# Fitting a helical minibinder to a GIY-YIG nuclease

A tryptophan projects from a helix of the target, a bacterial GIY-YIG nuclease family protein. Other aromatic rings and a methionine lie around it, while its own helix also presents histidines, glycines and an arginine. The starting design, an 86-residue minibinder, covers this patch with its first, second and fourth helices.

Target sequence: MKITWKRCFTYKDACDYTGVIYLHEWDEKPFYWGKAHNSFFGGHQRKHNTNKMSGRYNSGYSHWIEGCLRHGASLYIGELDTEALNSINEVENYLMSTYASEMNKKKSIFKELNLLHEGEIPKSIIRYIN

Starting binder sequence: MFDFEDLDNFSDEEKDVVYAAMAKITREFLKLDDSTPTSYKNLEKLSKKFEKILKEYAKSKDIDIPEELLDFAVTFIRFLYRIFNR

This is the structural model for those sequences.
């Protein structure tokens, strides 16, 4: 399984990706892990649900992310190879359990994975990979 | 009532005051002990803190913010509790 990382500097840099893991950092520490599987990262996912609003993907989410990015947060997206993409839920659970964030709950049950990291590896995890 | 979509009508300078306050209160929220439950008391405390931060940043940039923007504090703190399941 392989993940290729890219650093994003604005909400717009990240919002159109699908099939990715994302990581928010402050002070080189993870504070939130997530994924965008079959939908656009962020608010665009709500366009695919009839008559429902998702609190995560409303206008508040984009303003919150952009505000954090302007004021010291970092954002990374990880593009997945085919094997990892087919197991994206297991990949997310493995990452958030292995590299704890301040806002995600650790999973007590997760599958150990052999995940190869490439590209712009997040500073919060790079010291644990080598 | 002031809500997130009303920020779309702000100038970039006004938005940046709100964004700086949102970032700072998010960092304060991250310092909270996970054993601290969601309650109306904690919501009120954090909302008042956000209002203080908003006023401080607006003053430091010599920007007049609408008084109704202070109502946004509760909306934002509720958003943080929802997004992080606290």
């Amino acid at each position: 399984m392989k993940i290729t990382w890219k650093r994003c500097f604005t909400y717009k840099d990240a919002c159109d990706y699908t099939g990715v893991i994302y990581l928010h950092e402050w002070d080189e520490k993870p504070f939130y892990w997530g994924k965008a599987h079959n939908s656009f990262f962020g608010g665009h996912q709500r366009k695919h649900n009839t008559n429902k609003m998702s609190g995560r993907y409303n206008s508040g989410y984009s303003h919150w992310i952009e505000g954090c990015l302007r004021h010291g947060a970092s954002l990374y997206i990880g593009e997945l190879d085919t094997e990892a993409l087919n197991s994206i839920n297991e990949v997310e659970n493995y990452l958030m359990s292995t590299y704890a964030s301040e806002m995600n709950k650790k999973k007590s049950i997760f599958k150990e994975l052999n995940l190869l990291h490439e590209g712009e590896i997040p500073k919060s995890i790079i010291r644990y990979i080598n | 009532m002031f809500d997130f979509e009303d920020l779309d009508n702000f100038s970039d300078e006004e938005k940046d005051v709100v964004y700086a306050a949102m970032a700072k209160i998010t960092r304060e929220f991250l310092k909270l002990d996970d054993s601290t439950p969601t309650s109306y008391k904690n919501l009120e405390k954090l909302s008042k803190k956000f209002e203080k931060i908003l006023k401080e940043y607006a003053k430091s940039k010599d920007i007049d913010i609408p008084e109704e923007l202070l109502d946004f504090a509760v909306t934002f703190i509720r958003f943080l509790y929802r997004i992080f399941n606290r």

Every structure here is computed, and every verdict on binding comes from a predicted score for the interface, not a measurement. Each mutant is built on the best design so far, called the baseline, and compared with it. Target residues are marked as such, and all others belong to the binder.

## 1. R27K/F79Y

How does the starting design respond to R27K/F79Y?

It ranks worse. In helix 2, K27 keeps the arginine's salt bridge to target D27 and its contact with target W26. In helix 4, Y79 preserves the phenylalanine's packing and adds a hydrogen bond to the backbone of target Y61, but I83 loses touch with that residue. The new bond may not repay the lost packing, although either substitution could be responsible.

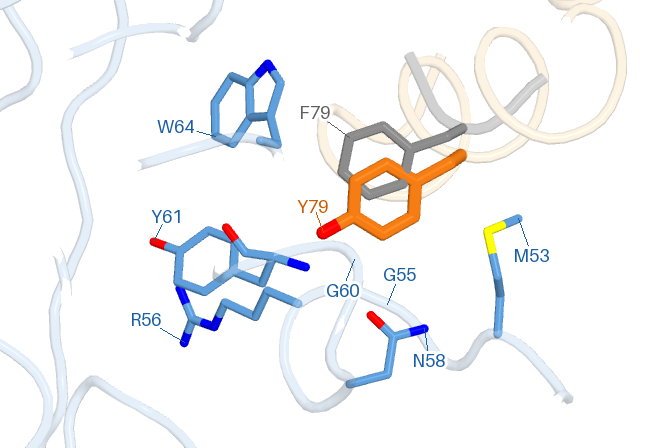
F79Y beside target G60, Y61 and W64, with the old side chain gray, the new one orange and target residues blue. Dashes in these pictures mark polar contacts in a single prediction; only those that persist from model to model count as bonds in the text.

## 2. F4L/L7F/D16E

What follows from F4L/L7F/D16E, near the start of the chain?

The ranking is about the same, so the baseline stays. In helix 1, position 4 trades target G60 for S59, and F7 meets target H63 as leucine does. E16 in helix 2 retains the links to target R70 and H71. F84 gains target F31, while D12 loses its salt bridge and F79 leaves target G60, changes that may roughly cancel.

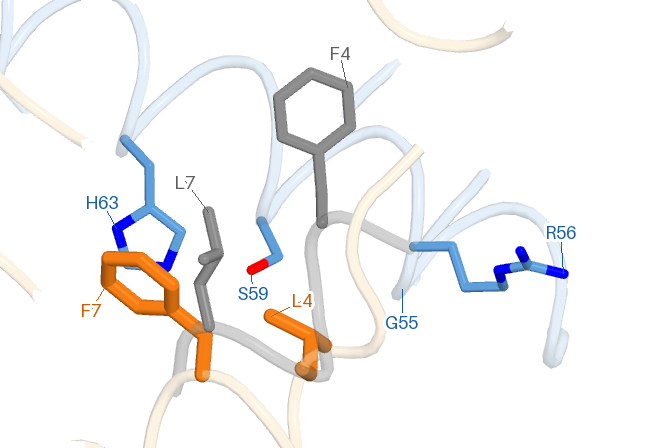
F4L and L7F near target S59 and H63, with the old binder laid onto the new pose.

## 3. A20L/A23W

What happens when A20L/A23W enlarges two alanines in helix 2?

The predicted effect is strongly negative. Both alanines rest against target H71, as do their replacements, and W23 also reaches target W26 and C68. Elsewhere, R27 switches its salt bridge from target D27 to E102, and L80 and I83 lose target W64 and Y61, respectively. Added bulk under helix 2 plausibly disturbs the seating of helix 4.

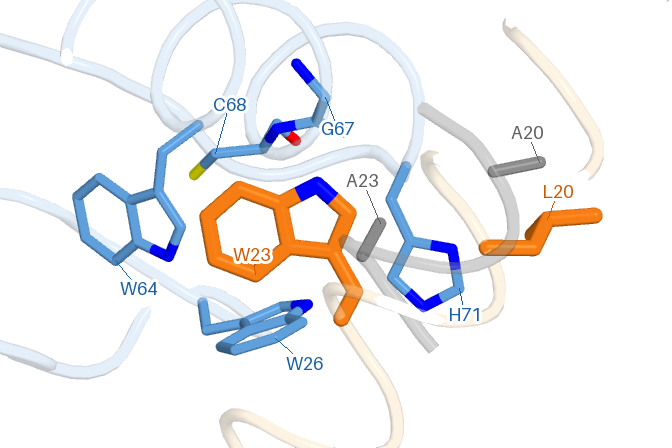
A23W and A20L with target W26, C68 and H71.

## 4. E5D/L7A/A23E

Where does E5D/L7A/A23E stand against the baseline?

It ranks far worse. No reliable arrangement of the complex emerges, so only the old contacts offer clues. A23E puts a carboxylate where a methyl group meets target H71, and burying that charge would probably be costly. L7A trims a side chain that covers target H63, while E5 only grazes target S59.

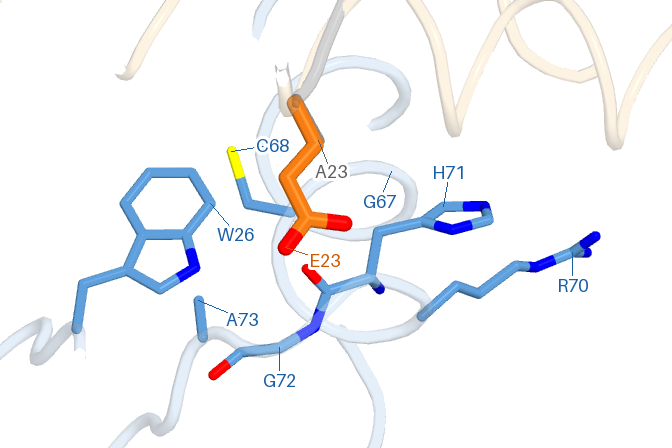
A23E laid onto the earlier design's pose, near target W26, G67, C68 and H71.

## 5. Y19L/A23W/L80W

How does Y19L/A23W/L80W fare, with one aromatic side chain removed and two added?

This mutant is far inferior by the score, and it cannot be placed on the target with confidence. In the baseline, Y19 of helix 2 lies along target H63, E66, G67 and R70, hydrogen bonding to the histidine. Leucine offers neither that flat surface nor the hydroxyl. The tryptophans may also crowd target H71 and W64, the respective partners of A23 and L80.

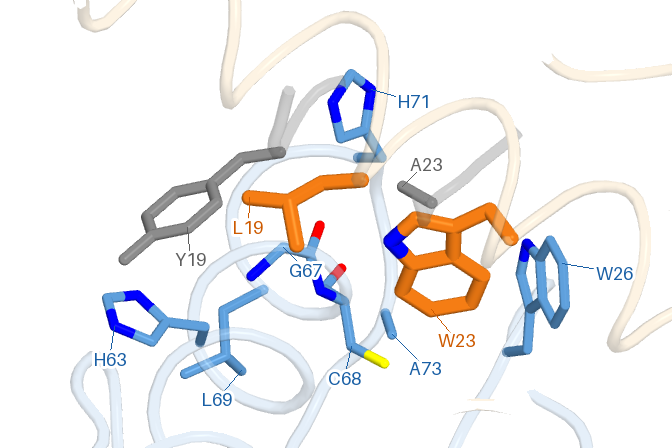
Y19L and A23W with target W26, H63, G67 and H71.

## 6. Y19F/M22E/I83V

What is the effect of Y19F/M22E/I83V?

The design ranks far worse. F19 loses the hydrogen bond to target H63 and the contact with target E66. E22 bonds to that histidine but gives up the methionine's packing against target W64, while V83 still touches target Y61. D8 also loses its bond to target H63, and D12 and D16 their salt bridges to target R70. A charge beside the aromatic patch may unsettle this polar network, though its share is not isolated.

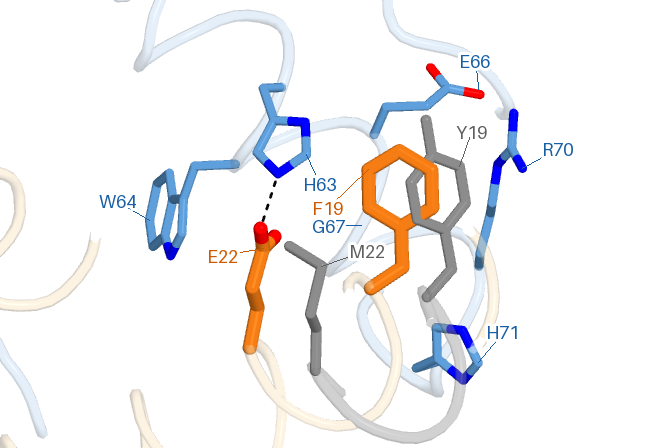
Y19F and M22E beside target H63, W64, E66 and R70.

## 7. L7E/F76L

How does L7E/F76L, spanning helices 1 and 4, compare?

Its predicted effect is negative. E7 abandons the leucine's contact with target H63, and D8 loses its hydrogen bond there. The binder shifts: L76 meets target G60 and H63, and neither it nor F79 now reaches target W64. Losing nonpolar cover on the histidine, the tryptophan or both is a reasonable explanation.

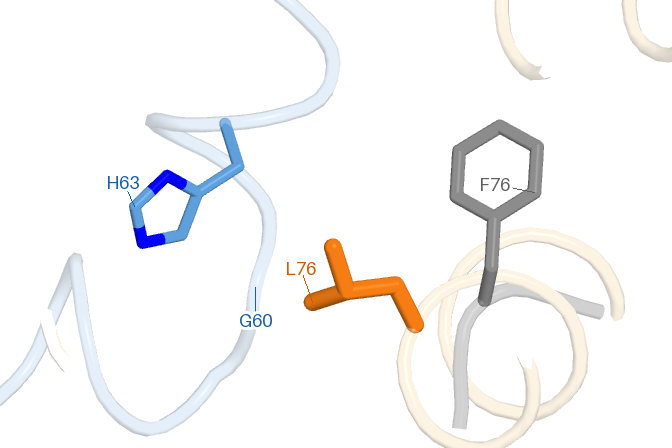
F76L near target G60 and H63, with the old binder laid onto the new pose.

## 8. F29M/E68D/F79L

What comes of F29M/E68D/F79L?

The mutant ranks better and becomes the baseline, carrying all three substitutions forward. Where F79 touches target G60, Y61 and W64, L79 touches target Y57 and G60. Position 29 lets go of target M103, and loop position 68 has no lasting contact before or after. The terminal R86 gains a salt bridge to target E92 but approaches the positive target K35. A smaller residue at 79 may let helix 4 settle more comfortably, though the contacts give no clear explanation.

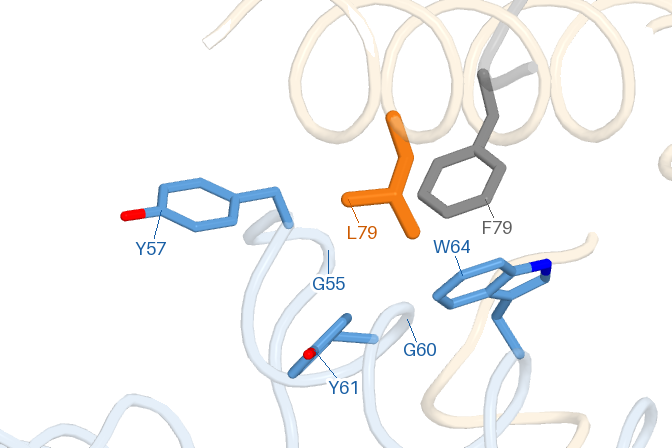
F79L among target Y57, G60, Y61 and W64.

## 9. A20M/F84H

Does A20M/F84H move the new baseline up or down?

The result is inferior by the score. M20 stays against target H71 and adds a backbone hydrogen bond to it. At the end of helix 4, F84 fits among target Y32, W64 and M103, whereas H84 keeps only the methionine, bonding to its backbone. The more polar ring probably suits this hydrophobic cluster less well, despite the added bonds.

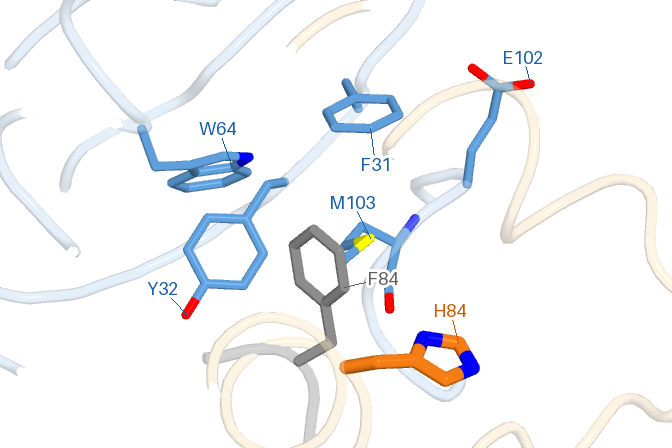
F84H with target Y32, W64 and M103.

## 10. D8S/L30M/I83Q

What does D8S/L30M/I83Q do across three helices?

It has a negative predicted effect. S8 lacks the aspartate's bond to target H63, and M30 keeps target F31 and E102 but loses M103. In this baseline I83 lies against target Y32, Y61 and W64, with a backbone hydrogen bond to the first; Q83 touches only target Y57. The binder shifts as well. Each substitution gives something up, so the cost may be shared.

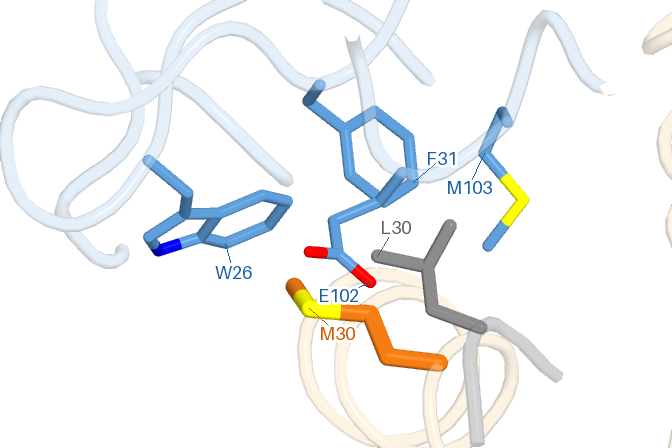
L30M near target W26, F31, E102 and M103.

## 11. L7I/Y19F/A23V

How do the conservative substitutions L7I/Y19F/A23V rank together?

They rank worse. I7 still meets target H63, and F19 preserves the tyrosine's packing but cannot hydrogen bond to that histidine. V23 adds target G67 and C68 to the alanine's contacts, while A20 comes away from target H71. The missing hydroxyl could account for the decline, as could a branched side chain wedged between the helices.

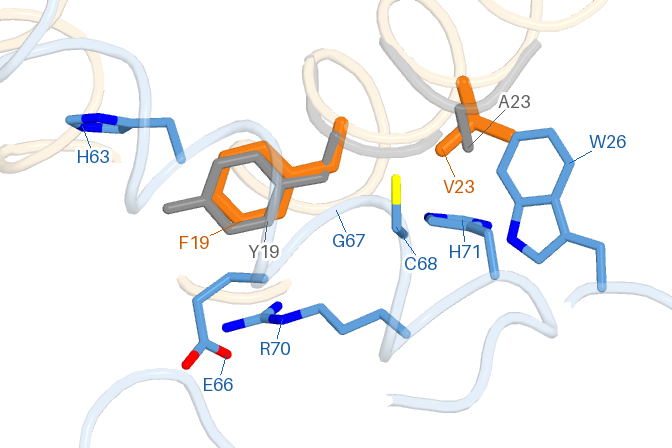
Y19F and A23V along target H63, G67, C68 and H71.

## 12. L30I/R86Q

What results from L30I/R86Q?

This design is superior by the score, and both substitutions enter the baseline. At the end of helix 2, I30 keeps the leucine's contacts with target F31, E102 and M103 and adds target W26. Q86 only brushes target Y32, giving up the arginine's hydrogen bond there and its salt bridge to target E92, but also removing a like charge near target K35. Improved packing, reduced repulsion or both may explain the gain.

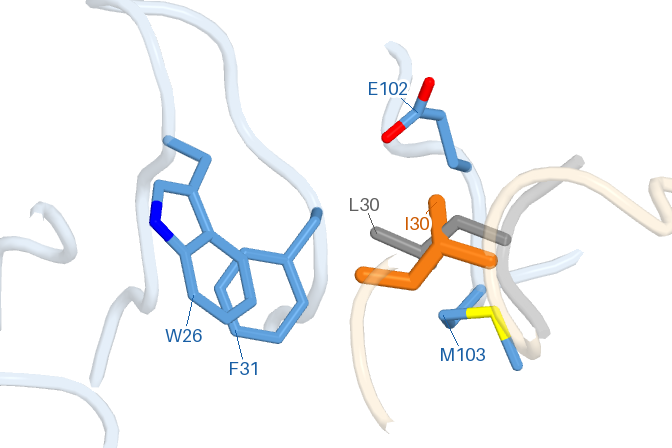
L30I beside target W26, F31, E102 and M103.

## 13. Y19F/R82K/F84L

How does this baseline take Y19F/R82K/F84L?

The predicted effect is sharply negative, and the mutant has no dependable modelled placement. R82 has no stable target contact to lose. Y19F, however, removes the hydroxyl that bonds to target H63, and F84L removes a ring nestled among target F31, Y32, W64 and M103. Disturbing two separate anchors at once is a likely cause.

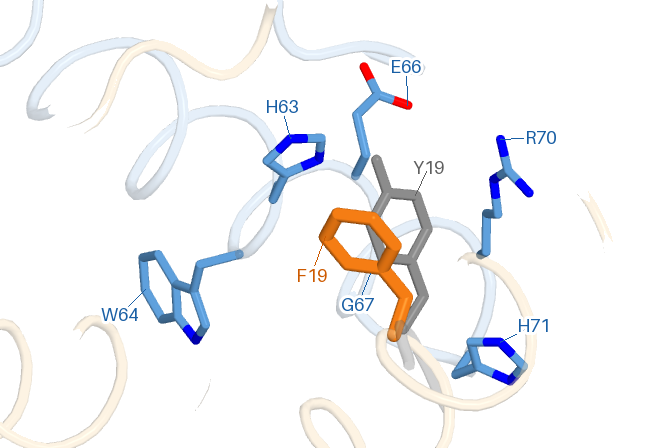
Y19F laid onto the earlier design's pose, beside target H63, E66, G67 and R70.

## 14. L80Q/I83M

What happens with L80Q/I83M, both in helix 4?

The mutant ranks worse. Q80 still touches target W64, and M83 retains the isoleucine's contacts while adding target Y57. In helix 2, T26 gains target F31 and I30 loses target W26. These small changes explain little, but holding a polar amide against the tryptophan may cost more in lost hydration than it returns.

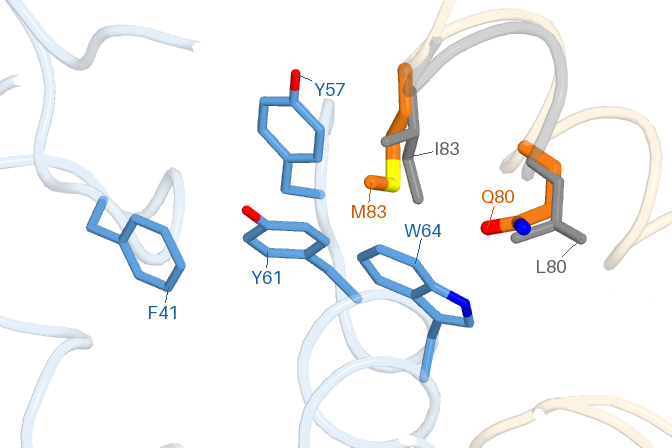
I83M and L80Q with target Y57, Y61 and W64.

## 15. F4V/F84Y

Where does F4V/F84Y place, altering both ends of the binder?

By the score, it is inferior. V4 keeps the contacts with target G60 and H63. Y84 leaves target F31, Y32 and W64 and lies against target M103 and K105. The binder shifts, I83 loses its backbone bond to target Y32, and I30 parts from target W26. The aromatic pocket seems to accommodate the extra hydroxyl poorly.

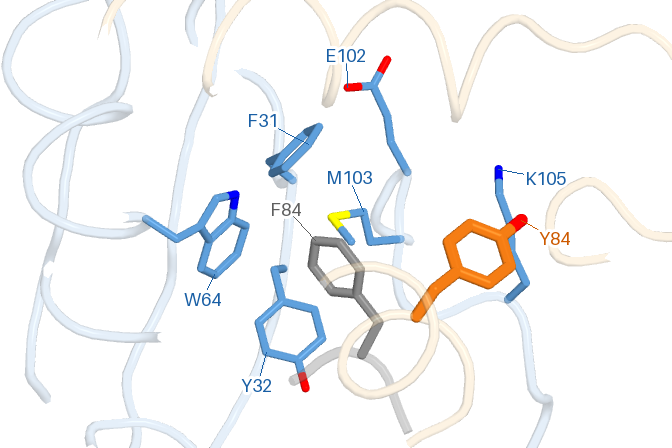
F84Y with target F31, Y32, W64, M103 and K105.

## 16. L80F/F84Y

How does the same tyrosine fare within L80F/F84Y?

Again the predicted effect is negative. F80 holds the leucine's contact with target W64 and adds target M103, but Y84 retains only that methionine. I83 and I30 suffer the same losses as in the previous mutant. The repeated pattern points toward the shared F84Y, although it is not tested alone.

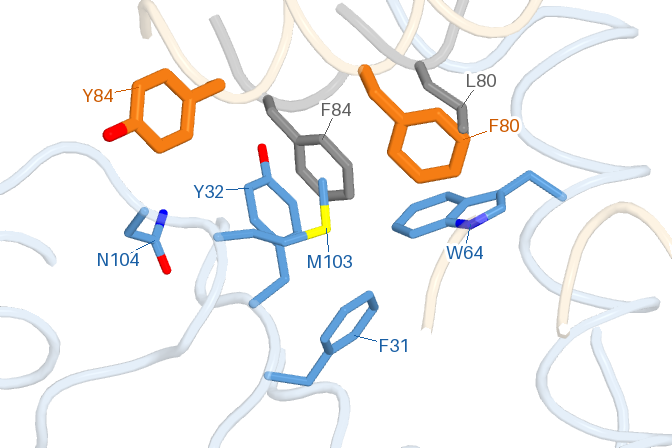
F84Y and L80F near target F31, Y32, W64 and M103.

## 17. F4S/S35K/F84Y

What about F4S/S35K/F84Y?

It too ranks worse. Position 4 exchanges packing against target G60 and H63 for hydrogen bonds with target N58 and H63. Loop position 35 loses a glancing contact with target M103, and Y84 once more leaves the aromatic pocket. D12 loses its salt bridge to target R70, and D16 its bond to target H71. The new polar contacts apparently do not compensate.

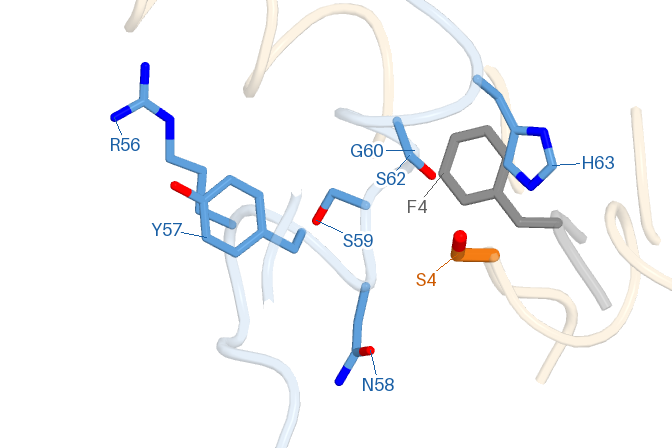
F4S beside target N58, G60 and H63.

## 18. L7I/S47A

What is the outcome of L7I/S47A?

The predicted effect is roughly neutral, and the baseline is kept. Isoleucine covers target H63 as leucine does, while position 47 in helix 3 makes no lasting target contact in either form. Position 7 appears to be flexible about the shape of its hydrophobic side chain.

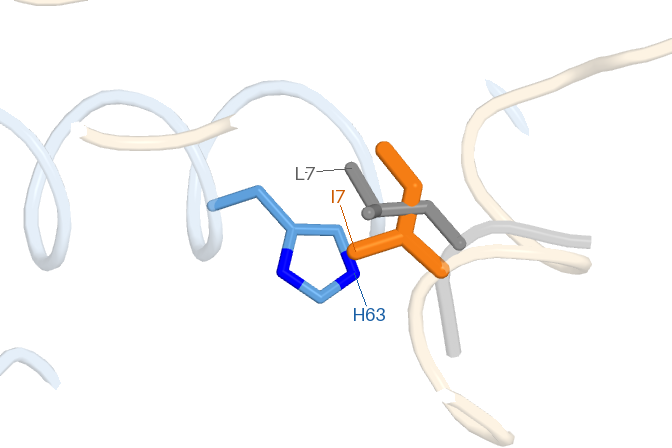
L7I beside target H63.

## 19. L7I/L70G

How does L7I/L70G rank, with a glycine introduced into helix 4?

It comes out about level, so neither substitution is adopted. I7 again meets target H63, L79 picks up target Y57, and binder position 70 has no persistent target contact either way. Glycine can destabilize a helix, a cost that an interface prediction may miss.

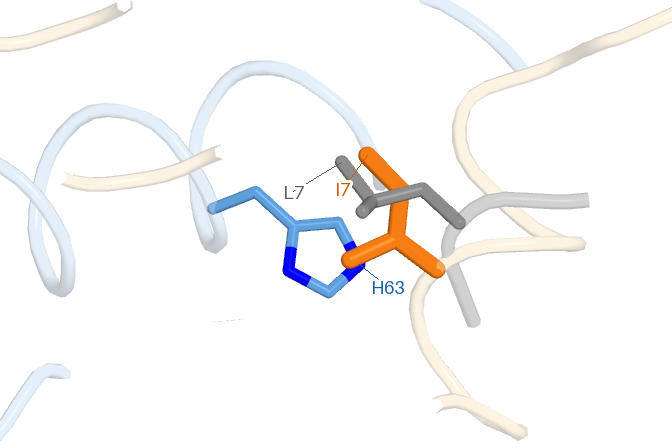
L7I with the ring of target H63.

## What the target asks of a binder

The best design overall is mutant 12, which differs from the start by F29M/L30I/E68D/F79L/R86Q. It ranks better than the starting design, and its interface is predicted with confidence.

Final binder sequence: MFDFEDLDNFSDEEKDVVYAAMAKITREMIKLDDSTPTSYKNLEKLSKKFEKILKEYAKSKDIDIPEDLLDFAVTFIRLLYRIFNQ

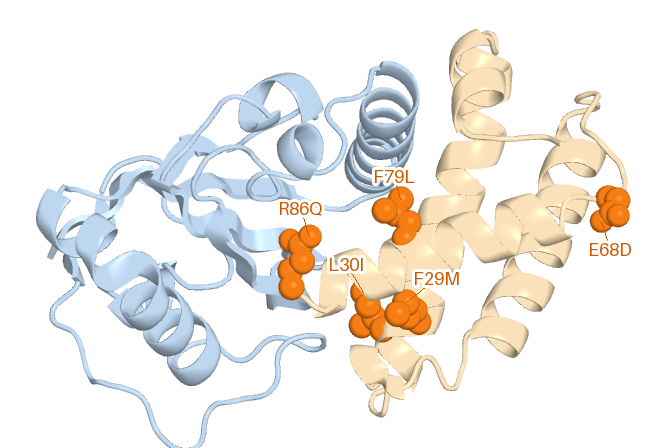
The whole final complex, with the target pale blue, the binder pale orange and side chains that differ from the start as orange spheres.

Because every mutant combines substitutions, preferences at single positions are inferences. The predictions favor nonpolar cover for target W64 and its neighbors: phenylalanine at 76 and 84, leucine at 80 and isoleucine at 83, with T26 hydrogen bonding to the tryptophan. Leucine at 79 against target G60, isoleucine at 30 against target W26 and F31, and a neutral residue at 86 all accompany gains.

Along the target helix, they favor tyrosine at 19, for both its ring and its hydroxyl, and hydrophobic residues at 7 and 22 around target H63. Alanines at 20 and 23 suit the close approach to target H71. Polar partners line the rim: D8 with target S59 and H63, D12 and D16 with target R70, and R27 with target D27.

The predictions disfavor bulk or charge at 23, polar replacements at 7, 22, 80 and 83, and every tested departure from Y19 or F84. An added hydrogen bond repeatedly fails to lift the ranking when hydrophobic packing is lost along with it.